The binder covers a patch of loops on TsaE, a tRNA threonylcarbamoyladenosine biosynthesis protein from Staphylococcaceae. On this surface, phenylalanine, tyrosine and tryptophan rings lie among polar and charged side chains, and a 67-residue minibinder meets them with its second and third helices. Nothing here is measured: every structure and outcome is a prediction.

Target: MIKIKGLENMEQFGEILTKHLSAGDIILLNGDLGAGKTTLSQFIGKALGVKRNINSPTFNIIKSYQGETLKLHHMDCYRLEDSEEDLGFDEYFEDKAITLIEWSQFITEFLPPEHLIINIKTVSPTERDIEIKAVGQHYLKIKEAVEHEMLVD

Starting binder: QSLVDEYVRLAEENPGNRAEIFKMLEEAIYRMYQAAEARGADEATIQEYQRMYEEARYYYHEAAKQQ

Structure prediction before any mutation:
Amino acid sequence: MIKIKGLENMEQFGEILTKHLSAGDIILLNGDLGAGKTTLSQFIGKALGVKRNINSPTFNIIKSYQGETLKLHHMDCYRLEDSEEDLGFDEYFEDKAITLIEWSQFITEFLPPEHLIINIKTVSPTERDIEIKAVGQHYLKIKEAVEHEMLVD
Amino acid sequence: QSLVDEYVRLAEENPGNRAEIFKMLEEAIYRMYQAAEARGADEATIQEYQRMYEEARYYYHEAAKQQ
């Protein structure tokens, strides 16, 4: 469990997380309204060198951004509930990109079996608890590195 | 925002139907968004519908947990 106190600490988390990410990495992002999912996405994008404003892809389902070296694919799958439509997810997952997925339970059948899960819980107006879960050895290494650096930094 | 407030009040008056009421709100906002986009509404208008939709989505899921 990583404790976040304030916006600067969330930015630090986004920077540290992004440092350990590579092309093709999949991140499932969970949290209630106002928990900080969009804020974290913006900090990840900033760390990747994205110049455009990053906002939720609520109605568009998928928005893509070009960073310095990697793209950022930001997905909100809420409106895909009960849909069997394949929007070409493999092409996004195989791209030279980091993919952030909100409401990923609605595309479970398309998800790569290995991925990182970030759960953001609101503790108070200025505090968040972040839980990192890793599925697969690659993501376990990312989780361990990030948790270690958050404790020493 | 007055639309969301009206639906919240309706849900309070009809506690057995809260999830259904908020789902109706969510779908109404989506249709308003579609109409606005079709007429070329500016980005600020689209962002306001997005904010309203996310709020309705939140209310729906909170209500669904209680049923």
């Amino acid at each position: 469990m990583i404790k976040i106190k304030g916006l600067e600490n969330m930015e630090q988390f986004g920077e540290i997380l992004t440092k350990h990410l590579s092309a093709g990495d999949i991140i499932l992002l969970n949290g209630d309204l106002g928990a900080g999912k969009t804020t974290l996405s913006q900090f990840i994008g900033k760390a990747l060198g994205v110049k455009r404003n990053i906002n939720s892809p609520t109605f568009n389902i998928i928005k893509s951004y070009q960073g310095e070296t990697l793209k950022l694919h930001h997905m909100d799958c809420y409106r895909l509930e009960d849909s069997e439509e394949d929007l070409g997810f493999d092409e996004y997952f195989e791209d030279k990109a980091i993919t952030l997925i909100e409401w990923s339970q609605f595309i479970t059948e398309f998800l790569p079996p290995e991925h990182l899960i970030i759960n953001i819980k609101t503790v108070s107006p200025t505090e968040r608890d972040i839980e990192i879960k890793a599925v697969g050895q690659h993501y376990l290494k990312i989780k361990e590195a990030v948790e270690h650096e958050m404790l020493v930094d | 925002q007055s639309l969301v407030d009206e639906y919240v009040r309706l849900a309070e008056e009809n506690p057995g139907n809260r999830a259904e009421i908020f789902k109706m709100l969510e779908e109404a906002i989506y249709r308003m968004y579609q109409a606005a986009e079709a007429r070329g509404a500016d980005e600020a208008t689209i962002q306001e519908y997005q904010r309203m939709y996310e709020e309705a989505r939140y209310y729906y899921h909170e209500a669904a947990k209680q049923q």

At the start, the binder's Y30, Y33, Q50 and Y53 gather around target F59, while its E26, Y53, R57 and H61 meet target Y78. Each mutant is made from the best design so far and compared with it.

## Mutant 1: E27D

What does E27D do to affinity?

Prediction: Nothing meaningful, so the starting design stays. Neither glutamate nor the shorter aspartate makes steady contact with the target from this spot on helix 2.

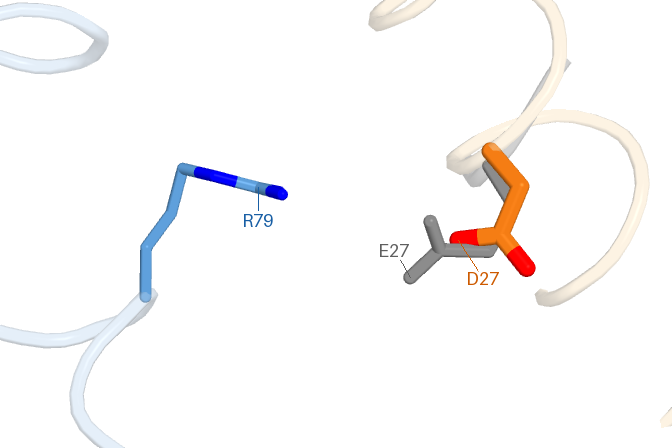
E27D near target R79, with the old side chain in gray, the new in orange and the target in blue. Here and below, any dashes link polar atoms that lie close in one sampled model; a bond that most other predictions lack is treated as absent in the text.

## Mutant 2: Y33W

Would Y33W bind better or worse than the best design so far?

Prediction: Worse. On helix 2, Y33 rests against target F59. The larger tryptophan may fit poorly there, though the mutant has no reliable pose to confirm it.

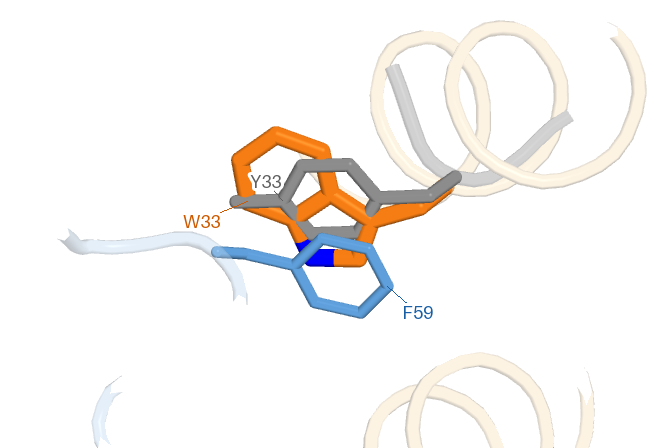
Y33W beside target F59.

## Mutant 3: Y30Q, E54Q

Do Y30Q and E54Q make a weaker binder?

Prediction: Yes, much weaker. Y30 on helix 2 lies against target F59 and R79, and E54 on helix 3 hydrogen-bonds to target S56 and T58. The replacements remove a ring and a charge together, and the binder's placement becomes uncertain.

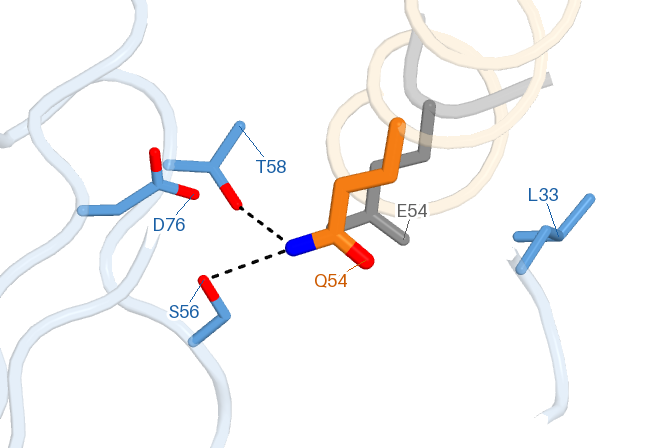
E54Q with target L33, S56, T58 and D76.

## Mutant 4: Y30V

Would Y30V hurt binding?

Prediction: Yes, badly, and no convincing complex emerges. Changing this tyrosine alone is enough. Valine is hydrophobic, but probably too short to span target F59 and R79 as the ring does.

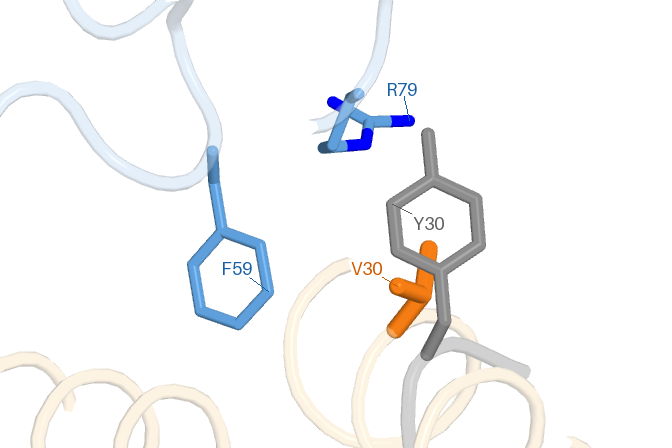
Y30V with target F59 and R79.

## Mutant 5: E26L, R57L

Weaker or stronger with E26L and R57L?

Prediction: Far weaker. E26 on helix 2 hydrogen-bonds to target Y78. R57 on helix 3 forms a salt bridge with target D76 and leans on target Y78 and W103. Leucine cannot make those polar bonds, but with no dependable pose and both changed at once, the cause is unclear.

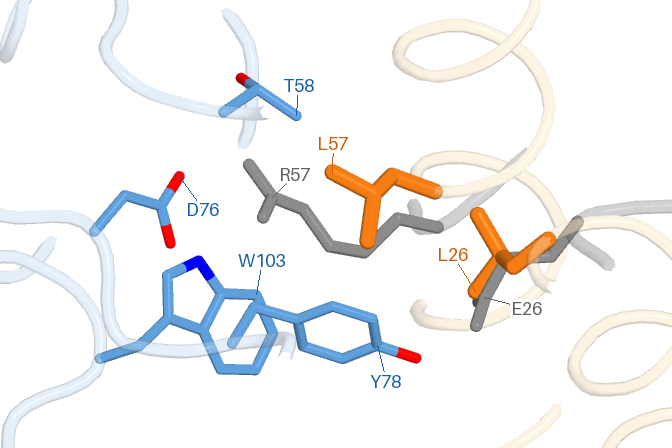
R57L and E26L with target T58, D76, Y78 and W103.

## Mutant 6: Y53W, E54I, E55I, H61T

What do Y53W, E54I, E55I and H61T do to affinity?

Prediction: They lower it. All sit on helix 3, where Y53 nestles among target T58, F59, Y78 and R79, H61 hydrogen-bonds to target Y78, and E55 only grazes target L33. Crowding by tryptophan or losing the bonds of binder E54 and H61 could matter, but the new arrangement is uncertain.

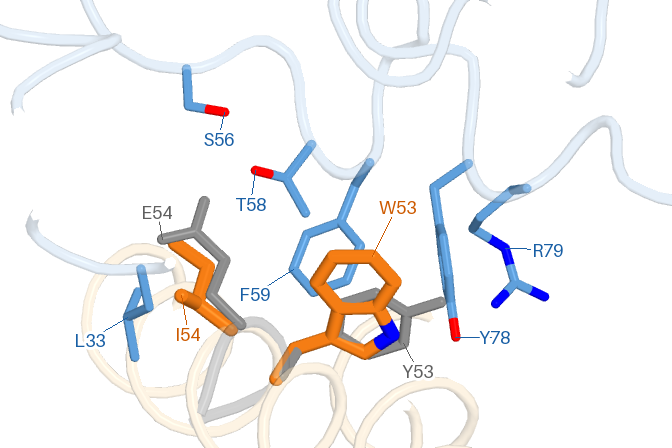
Y53W and E54I overlaid on the earlier pose, with target T58, F59, Y78 and R79.

## Mutant 7: Y33F, Q50F, E54M, E55W

Is binding better or worse with Y33F, Q50F, E54M and E55W?

Prediction: Far worse, with no trustworthy pose. Binder Y33 loses its hydroxyl and E55 gives way to a bulky ring. Binder Q50 and E54 lose the groups that hydrogen-bond to the target loop carrying S56. No single replacement can be blamed.

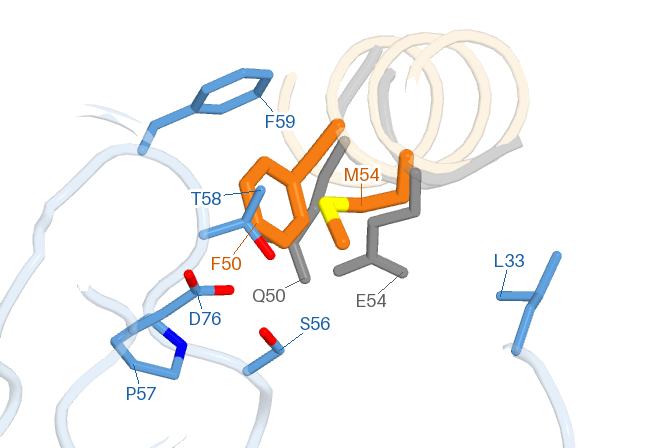
Q50F and E54M overlaid on the earlier pose, with target S56, T58 and F59.

## Mutant 8: E26K, I46V, E54R, Y60Q

Do E26K, I46V, E54R and Y60Q weaken the binder?

Prediction: No, it is about equivalent, and the starting design stays. Despite the charge reversals, K26 still hydrogen-bonds to target Y78 and R54 to target T58, suggesting that neither position needs an acid. Binder positions 46 and 60 remain on the fringe, and the hydrogen bond to target R79 passes from binder Y53 to Y30.

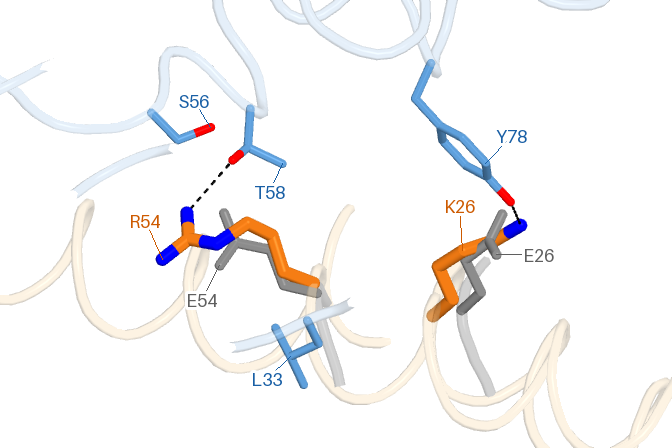
E54R and E26K with target L33, S56, T58 and Y78.

## Mutant 9: Q50E

Would Q50E hurt binding?

Prediction: Likely no real effect, and it is not kept. Glutamate on helix 3 still fits against target T58 and F59 but loses glutamine's hydrogen bond to the backbone of target S56. That bond appears dispensable.

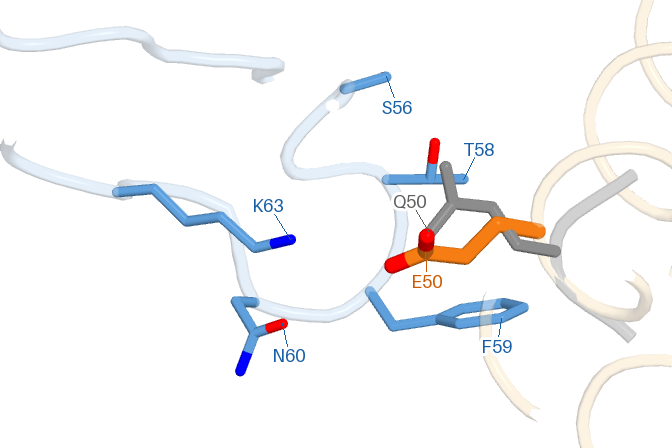
Q50E with target S56, T58 and F59.

## Mutant 10: Y33R

Weaker or stronger with Y33R?

Prediction: Much weaker, and the binder cannot be placed reliably. A flexible, charged arginine is probably a poor substitute for a ring against target F59. Together with Y33W, this suggests that both size and chemistry matter here.

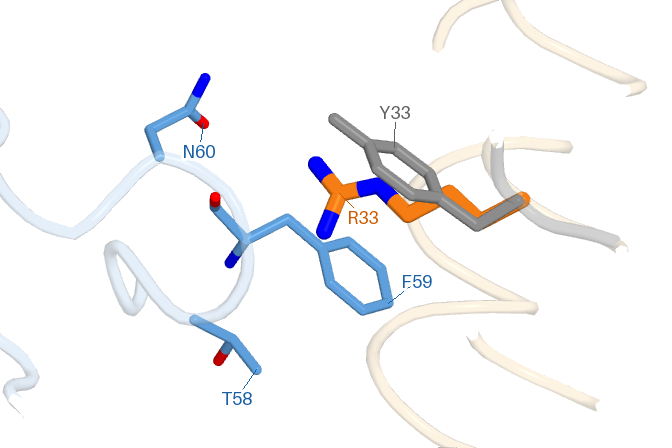
Y33R overlaid on the earlier pose, with target T58, F59 and N60.

## Mutant 11: Q50L, R57M

What do Q50L and R57M do to affinity?

Prediction: They raise it, and both carry forward. L50 keeps the packing against target T58 and F59 without the backbone hydrogen bond. M57 gives up the salt bridge to target D76 but touches target L33 as well as Y78 and W103. Nonpolar side chains plausibly suit these largely hydrophobic partners, though neither replacement is tested alone.

Other contacts shift too. Binder K23 pairs with target E81, binder Y49 meets target F59, and binder Y30 takes over Y53's hydrogen bond to target R79. Binder E54 loses its bond to target T58, and binder Y58 leaves target L33.

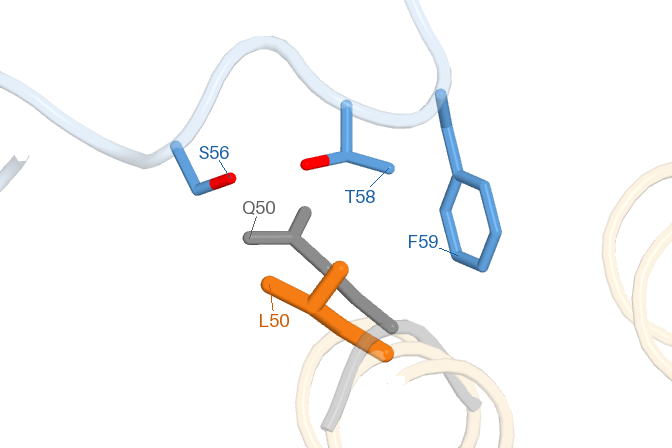
Q50L with target S56, T58 and F59.

## Mutant 12: Y60R

Would Y60R bind better or worse than the best design so far?

Prediction: Better, and it is kept. The tyrosine on helix 3 only brushes target Y78 and E81, whereas arginine hydrogen-bonds to the first and forms a salt bridge with the second. Binder K23 also pairs with target D82. A long, positive side chain seems well matched to this acidic edge.

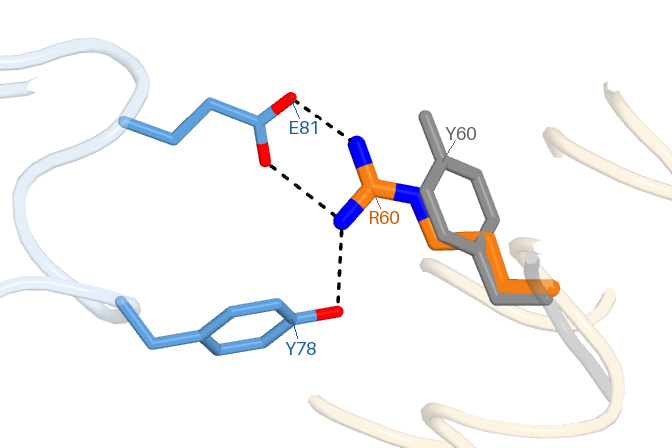
Y60R with target Y78 and E81.

## Mutant 13: M24Q

Does M24Q make a weaker binder?

Prediction: No, about the same, and it is not adopted. Neither side chain engages the target from this helix 2 position. Binder K23 loses its salt bridge to target E81 at no apparent cost.

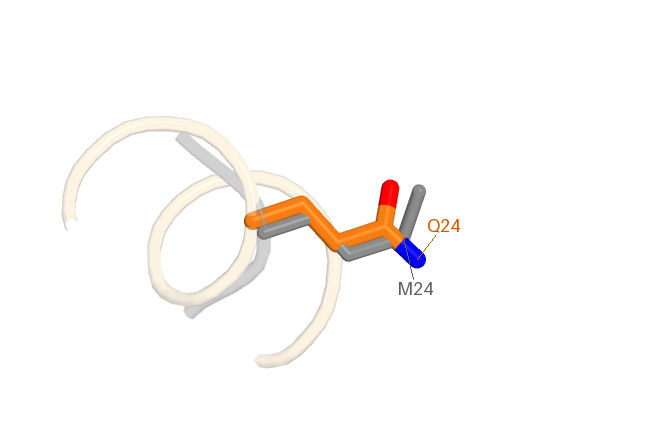
M24Q, with no target residue close enough to draw.

## Mutant 14: Y30K, E43S, Y53W, E54V

Would Y30K, E43S, Y53W and E54V hurt binding?

Prediction: Yes, severely, leaving no reliable pose. Both tyrosines contact target F59 and R79, while E43 skims target N55 and E54 now rests on target L33. Given Y30V, losing the Y30 ring is a plausible cause, but the other replacements may contribute.

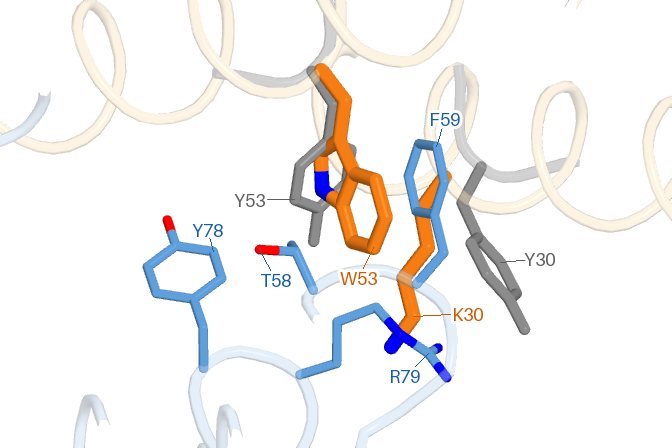
Y53W and Y30K overlaid on the earlier pose, with target T58, F59, Y78 and R79.

## Mutant 15: R60H

Weaker or stronger with R60H?

Prediction: Far weaker. Histidine keeps the hydrogen bond to target Y78 but loses the salt bridge to target E81. Like the original tyrosine, it is mostly uncharged, which points to arginine's charge and reach as the useful features.

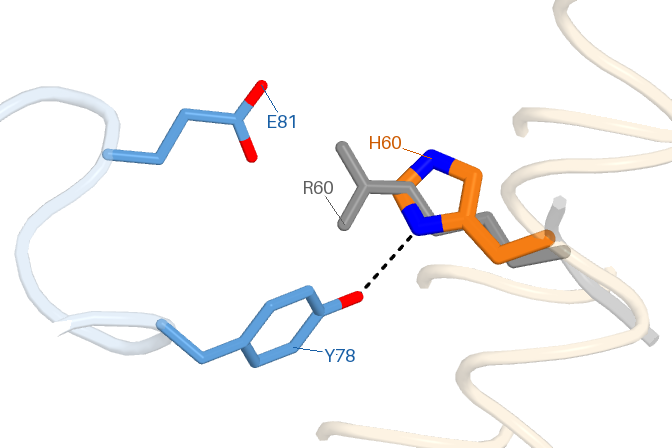
R60H with target Y78 and E81.

## Mutant 16: R18A, Y49L, H61Q, A64K

What do R18A, Y49L, H61Q and A64K do to affinity?

Prediction: They raise it, and all carry forward. On helix 3, K64 forms a salt bridge with target E81 where alanine has no steady contact. L49 still meets target F59. Q61 no longer packs against target Y78 but keeps the hydrogen bond to it and the contact with target W103. Position 18 on helix 2 stays out of the interface.

Meanwhile, binder L50 shifts from target T58 to S56, and binder K23 lets go of target E81. The new salt bridge may explain the gain, but it is not tested separately.

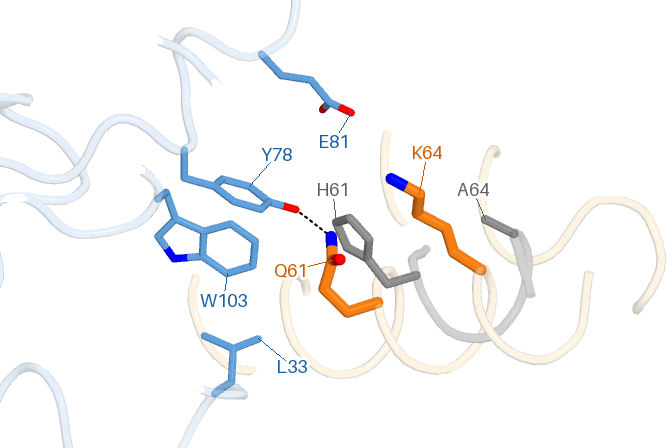
H61Q and A64K with target L33, Y78, E81 and W103.

## Mutant 17: I46L

Is binding better or worse with I46L?

Prediction: Far worse. I46 on helix 3 only grazes target F59, and leucine makes no steady contact. The losses spread along the helix: binder L49 leaves target F59, L50 leaves target S56, and K64 loses target E81. The change in branching may alter how the helix sits.

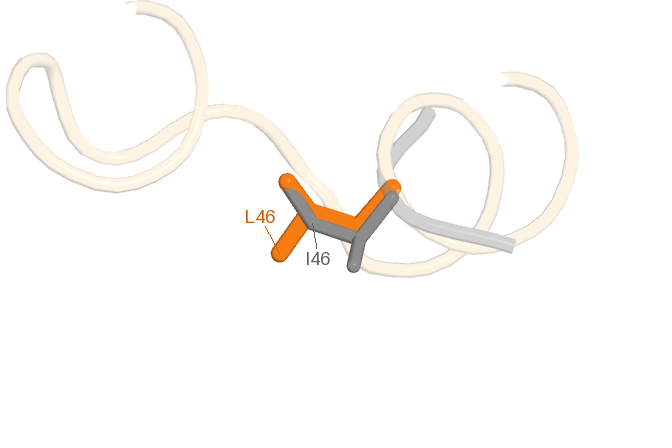
I46L with the old binder overlaid on the new pose and no target residue close enough to draw.

## The best design

Mutant 16 is the best overall, predicted to bind far better than the start. It carries R18A, Y49L, Q50L, R57M, Y60R, H61Q and A64K.

Final binder: QSLVDEYVRLAEENPGNAAEIFKMLEEAIYRMYQAAEARGADEATIQELLRMYEEAMYYRQEAKKQQ

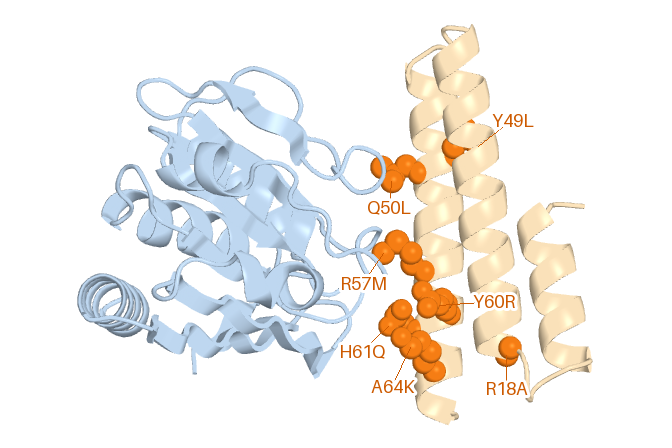
The final complex, with the target pale blue, the binder pale orange and side chains that differ from the start as orange spheres.

## What this target wants

The predictions favor aromatic and nonpolar cover around target F59: tyrosines at binder positions 30, 33 and 53, with leucines at 49 and 50. They also favor methionine at binder position 57, against target L33, Y78 and W103, at least when paired with L50.

Around that core, the favored side chains are polar. Binder E26, R60 and Q61 hydrogen-bond to target Y78, and positive charges meet the target's acids: binder R60 and K64 at target E81, K23 at target D82, and K65 at target D32. Of these, R60 has the clearest support.

The predictions argue against shrinking binder Y30, putting tryptophan or arginine in place of Y33, or giving up the charge of R60. Tryptophan at binder position 53 is suspect, though it is tried only in combinations. They also favor keeping binder I46, where even a conservative replacement at the rim carries a large predicted cost.